# Designing a minibinder against a Vibrio acyl-CoA synthetase

The target is an acyl-CoA synthetase from Vibrio, possibly a single domain of it.

Target sequence: MKIAMIMAASLVVSTSSFASLQSANSSADLTTHTVASQAKARALAAEYVASLNAMSGAELSKKLPHYHGGVDVNSFSLTNTKIITVIDLSHGGVPAYKGMIDIDYTYQYNAK

Starting binder: GKVKAEPAFPRDRKFDGLYVAKLILDLDDPNGSVDEAIILIADDKEILEEYFEIVLKEVEELLN

Here is the predicted structure of the unmutated complex.
């Protein structure tokens, strides 16, 4: 077995294969279904934030979009969450309510 | 905490005649920086402005 070898030793290969770990800063919006009150919309959004804050990096990587190859799924981390209540009056002035979450997050990936 | 209102004036009619207003909630920092906002969307500017004042008043009563 060439251990030693090498995990460490493989080494000096091409730097472009090895040394290209990069960070991404991204944002996304998540929305709730329409509800009948502002308080319910906010509660759904808050529940969603709590759920996200309980997720591991790997779980976040399945929930949040990312566009790079070589992503380290365990590196996902939330940097900010913002609760937004949307009041939609564009249907005859009858209010419809939704929760929305504006999420900022980071992750690492191996750029080639 | 203090409520900071930021009325949207239509910067862009590409919203298909929709008007947007935003209310930013400056909540006293309880246990983290949780920013909150309320976004209102309407197809009539007078409806938007009227409802915005109602929402602003309700939020100020909630926060005092």

All structures and binding outcomes here are computed, not measured.

## The binder's third strand and nearby loops

The first design makes the substitution Ser33→Gly, in a binder loop with no lasting target contact. With it, the target is predicted to find the binder a tighter partner, and this becomes the parent sequence. Gly33 makes no contact either, but binder Leu18 now meets target Ser90, and binder Lys22 no longer sits near the like-charged target Lys82. Glycine's flexibility may let the binder settle differently.

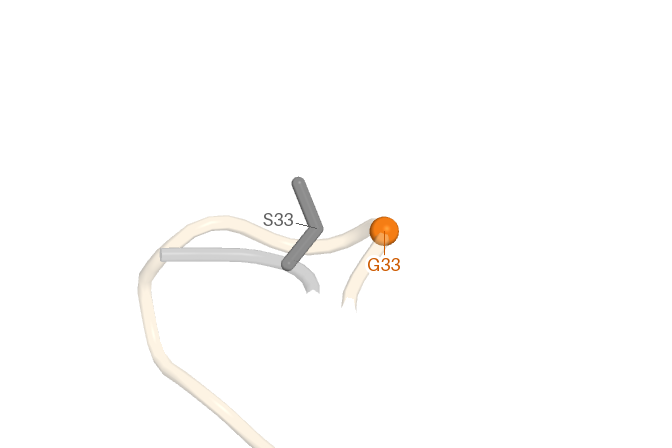
Ser33→Gly, with no target residue near enough to draw; close-ups show old side chains in gray, new ones in orange and target residues in blue. Throughout, dashed lines are the polar contacts of just the one model drawn; the text follows the consensus of the predictions, so the two can differ.

Next come Asp35→Gln, Glu36→Leu and Leu40→Val, all in the binder's third strand. On the target, Asp35 grazes Lys82 and Ile83, Glu36 forms a salt bridge with Arg42 and rests on Ile83, and Leu40 lies against Ile87. This design is predicted to bind far more weakly than the parent sequence. No reliable bound arrangement emerges. Losing the salt bridge is a plausible cause, though any of the three could contribute.

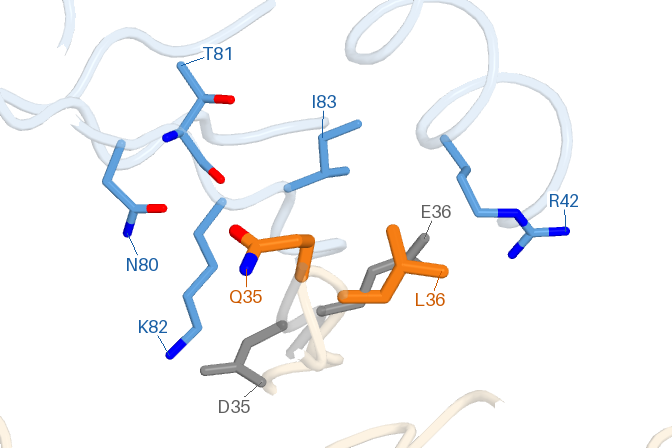
Asp35→Gln and Glu36→Leu near target Arg42, Lys82 and Ile83.

Phe15→Tyr changes a loop residue that brushes target Met100. Adding it should make binding about the same, so it is not kept. Tyrosine brushes Met100 too, and its hydroxyl apparently adds little here.

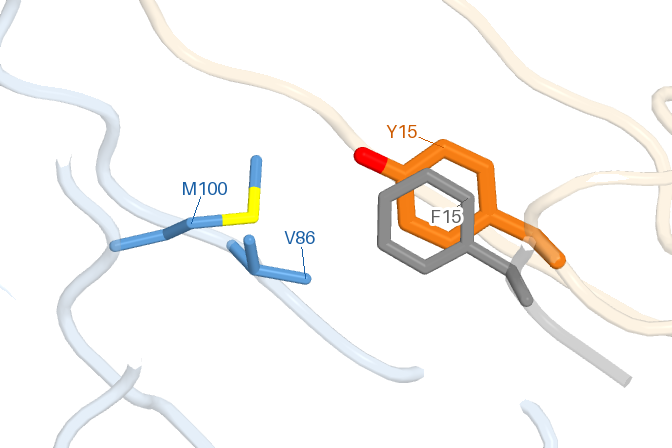
Phe15→Tyr beside target Val86 and Met100.

Ile39→Met is paired with Val55→Ile. Ile39 rests on target Ile84 and makes backbone hydrogen bonds to Thr85 and Ile87, while Val55, in the binder's helix, skims target Ile87. Swapped into the parent sequence, the pair impairs predicted binding. Met39 additionally reaches target Met100 and Ile55 packs more fully, but binder Lys22 is back near target Lys82. That repulsion may outweigh the extra packing.

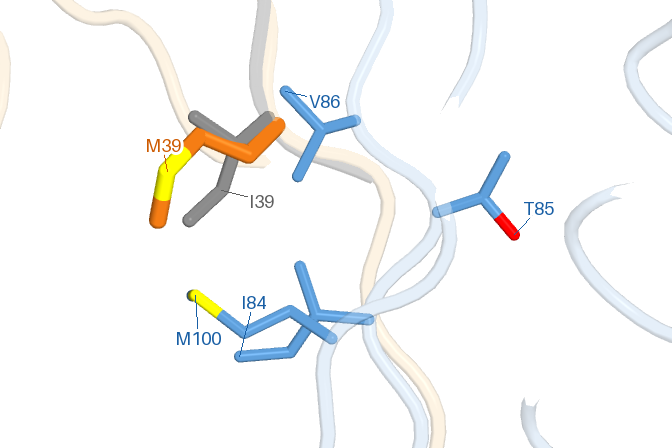
Ile39→Met with target Ile84, Thr85, Val86 and Met100.

## The two ends of the strand

Asp35→Tyr and Ala42→Ser alter residues that graze target Lys82 and Ile83 and pack against target Leu89, respectively. The target is expected to find this design a tighter partner, and it becomes the parent sequence. Tyr35 only skims Lys82, and Ser42 stays on Leu89. The new packing is elsewhere: binder Ala37, Leu40 and Ile47 meet target Ile84, Leu89 and Gly93, respectively. The strand may sit more snugly, though neither substitution can take sole credit.

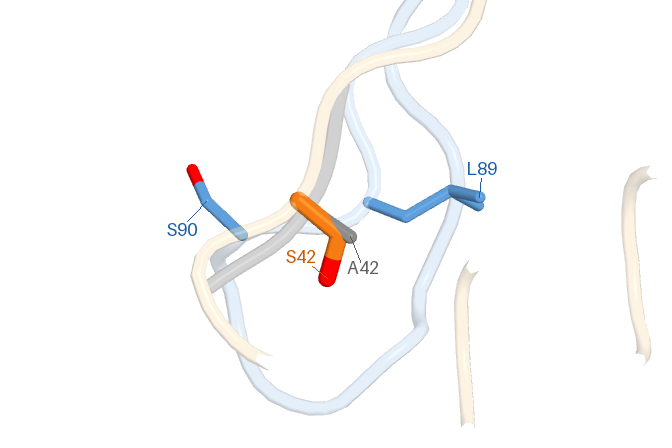
Ala42→Ser beside target Leu89 and Ser90.

Tyr35→Trp and Ser42→Asn revisit those positions, joined by Ile41→Asp. Ile41 packs against target Val86 and Asp88, and its backbone bonds to Ile87 and Leu89. The design is predicted to bind far more weakly, and no convincing complex forms. Asp41 is a likely suspect, since it would replace hydrophobic packing with a negative charge beside target Asp88.

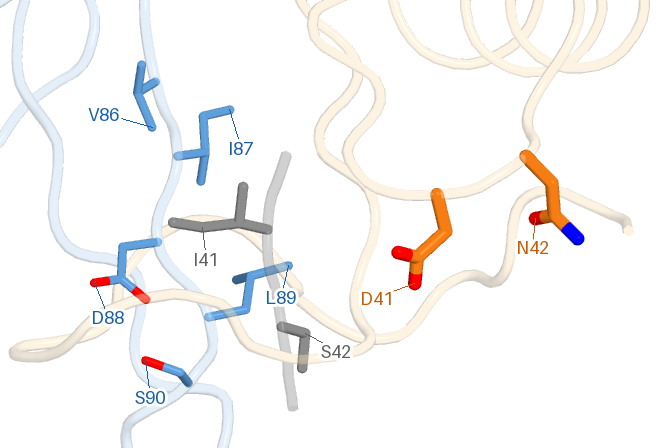
Ile41→Asp and Ser42→Asn, overlaid on the earlier design's pose, along target Val86 to Ser90.

Glu36→Lys reverses the charge facing target Arg42, while Leu40→Val shortens a side chain lying on target Ile87 and Leu89. Together they should make binding weaker. Val40 keeps both contacts, but Lys36 trades Arg42 for a salt bridge with target Asp102, close to the positive Lys82. It also takes over binder Ala37's backbone bond to target Ile83, suggesting that this end of the strand slips out of register.

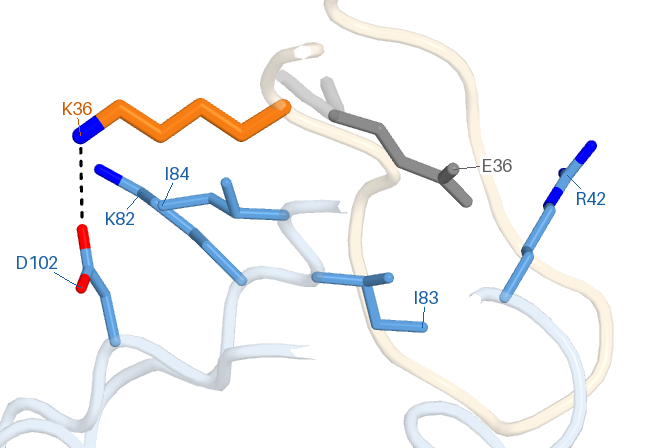
Glu36→Lys among target Arg42, Lys82, Ile83, Ile84 and Asp102.

## The face over target Ile84

The next design combines Phe15→Tyr, Ala37→Glu and Ile39→Glu. Phe15 now packs against target Met100, while Ala37 and Ile39 both rest on target Ile84. Swapped in, the trio leaves predicted binding essentially unaltered and is set aside. Tyr15 shifts to target Val86, Glu37 forms a salt bridge with target Lys82, and both glutamates retain the Ile84 contact and backbone bonds. Their methylene groups probably provide the packing.

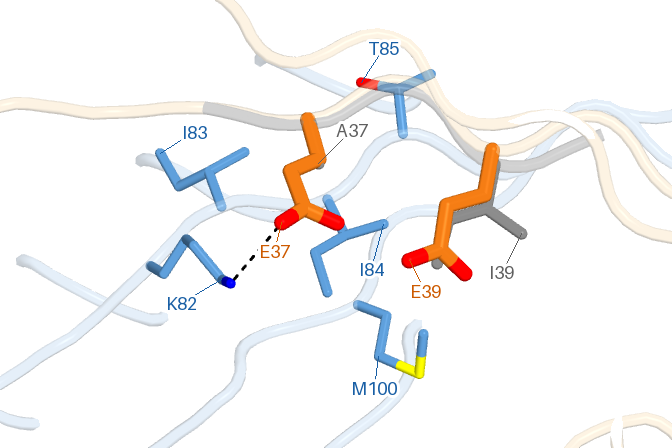
Ala37→Glu and Ile39→Glu near target Lys82, Ile84 and Met100.

Val34→Tyr, at a loop position with no steady target contact, now accompanies Ile39→Glu over target Ile84. The target is predicted to find this a much looser partner. Tyr34 only grazes target Thr81 and Ile83, and Glu39 keeps its backbone bonds but leaves Ile84. Binder Leu40, Ile41 and Ile47 each lose a contact too, so the loosening seems to spread along the interface.

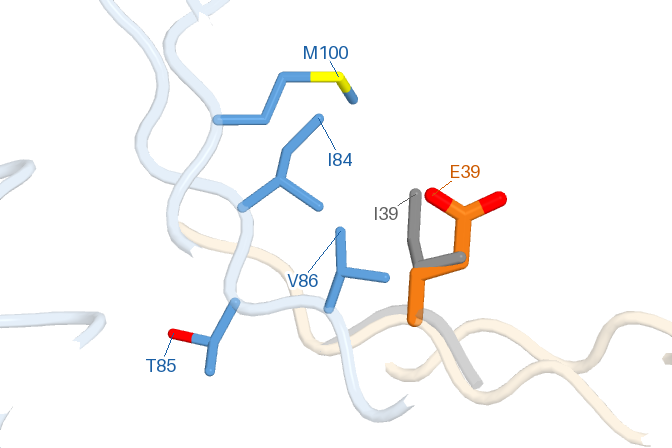
Ile39→Glu with target Ile84, Thr85, Val86 and Met100.

Ile39→Arg changes the same residue on Ile84, and Ile47→Lys replaces a helix residue that rests on target Gly93. This design is modelled to bind far more weakly. Arg39 still packs against Ile84 but brings positive charge near target Lys82, while Lys47 has no lasting contact. Both repulsion and lost packing could be responsible.

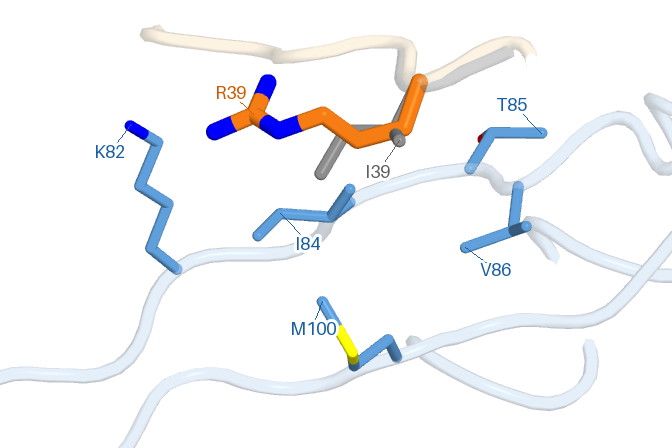
Ile39→Arg near target Lys82, Ile84 and Met100.

Ala37→Glu is then tested alone, where alanine touches target Ile84 and bonds through its backbone to Ile83 and Thr85. It should make binding much the same, and the parent sequence stays. Glu37 preserves those contacts and adds the salt bridge to target Lys82, whose benefit may be offset by the cost of shedding water.

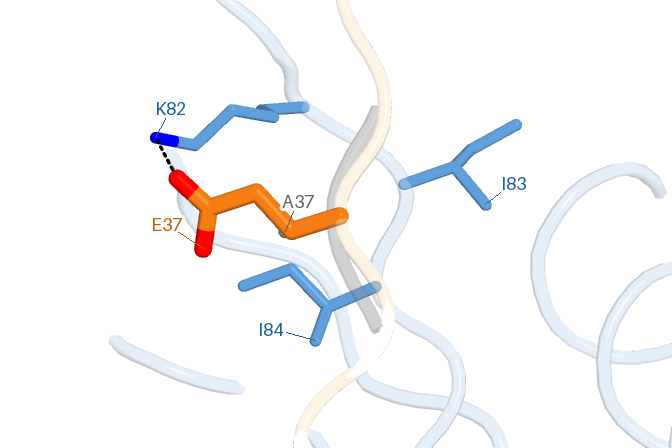
Ala37→Glu with target Lys82, Ile83 and Ile84.

Phe15→Tyr, Val34→Tyr and Ile39→Glu now come together, replacing a contact with target Met100, a non-contacting loop residue and a contact with target Ile84. The combination boosts predicted binding and becomes the parent sequence. Tyr15 spans target Val86 and Met100, Tyr34 brushes target Ile83, and Glu39 holds on to Ile84. Only Tyr15 separates this design from the much poorer Val34→Tyr and Ile39→Glu pair. It therefore matters in this setting, perhaps by steadying the strand, despite doing little alone earlier.

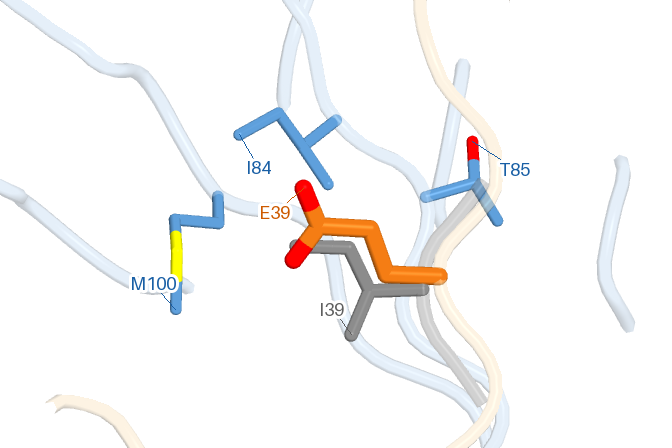
Ile39→Glu beside target Ile84, Thr85 and Met100.

## The strand and the binder's helix

Ala37→Glu, over target Ile84, is paired with Val55→Thr, where valine lightly touches target Ile87. The target is expected to find this an essentially unchanged partner, so neither is kept. Glu37 again pairs with target Lys82, and threonine, similar in shape to valine, retains the light contact.

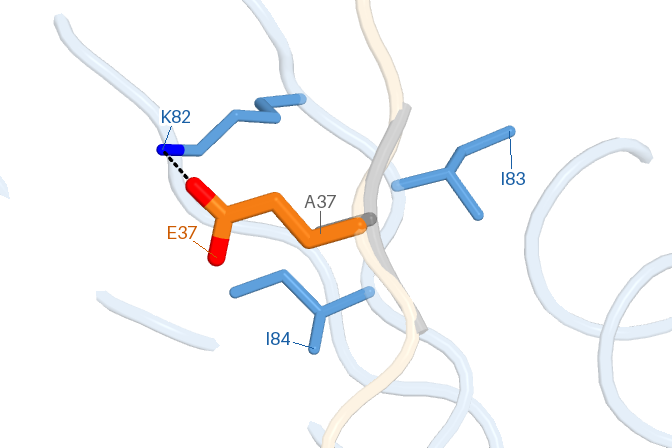
Ala37→Glu facing target Lys82, Ile83 and Ile84.

Ala37→Gly removes the methyl group on target Ile84, and Leu48→Gln changes a helix residue grazing target Leu89. This design is predicted to bind far more weakly, with no dependable placement on the target. Glycine may destabilize the strand, or glutamine may disturb the helix's hydrophobic packing.

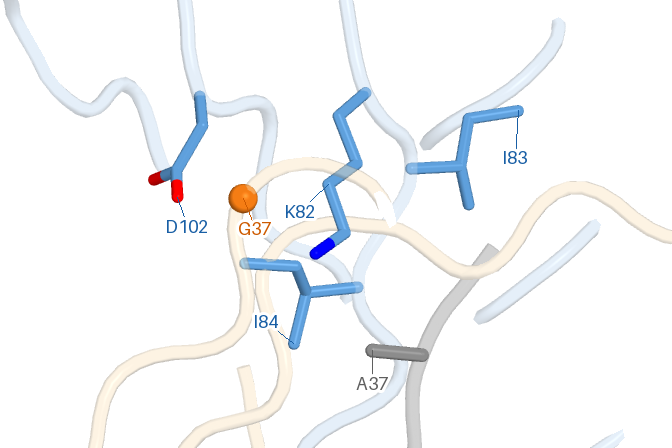
Ala37→Gly, overlaid on the earlier design's pose, near target Lys82, Ile83, Ile84 and Asp102.

Val55→Thr alone tests the marginal contact with target Ile87. It should make binding about the same, and is not carried forward. Threonine skims Ile87 just as valine does, suggesting that a hydroxyl is tolerated here.

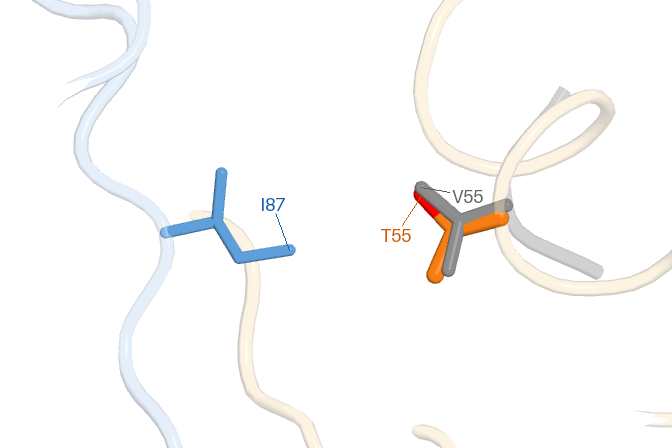
Val55→Thr beside target Ile87.

Ala37→Glu, again over target Ile84, joins Val59→Ala, at a helix position with no steady target contact. Swapped in, they do not appreciably alter predicted binding, and the parent sequence stands. Glu37 bridges to target Lys82 and binder Val55 packs more fully against target Ile87, but neither seems to bring a net gain.

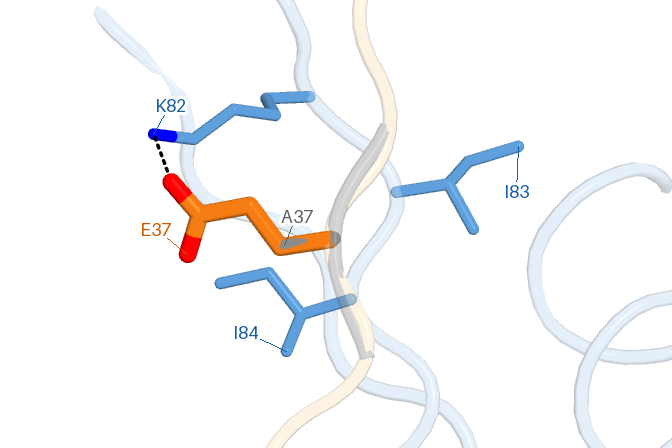
Ala37→Glu next to target Lys82, Ile83 and Ile84.

## What this target wants

The best design carries Phe15→Tyr, Ser33→Gly, Val34→Tyr, Asp35→Tyr, Ile39→Glu and Ala42→Ser, and is predicted to bind far better than the starting binder.

Best sequence: GKVKAEPAFPRDRKYDGLYVAKLILDLDDPNGGYYEAIELISDDKEILEEYFEIVLKEVEELLN

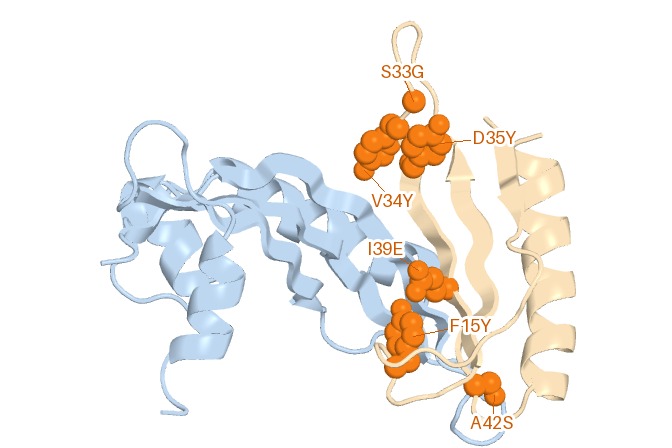
The whole final complex, with the target pale blue, the binder pale orange and side chains that differ from the start as orange spheres.

The predictions favor a strand whose backbone, at binder positions 37, 39 and 41, pairs with target Ile83, Thr85, Ile87 and Leu89. Hydrophobic binder residues Ile38, Leu40 and Ile41 cover the target's Val86 to Leu89 stretch, while Ile47 and Tyr51 reach target Gly93 and Pro95. Binder position 36 suits glutamate facing target Arg42, position 37 takes alanine or glutamate, and position 42 accepts a small side chain. Flexible Gly33 is favored, as is Tyr15 over target Val86 and Met100 when Tyr34 and Glu39 are present.

The predictions argue against positive charge near target Lys82, giving up the salt bridge to target Arg42, glycine at binder position 37 and charges at binder positions 41 and 47, although each of these warnings comes from designs with several substitutions.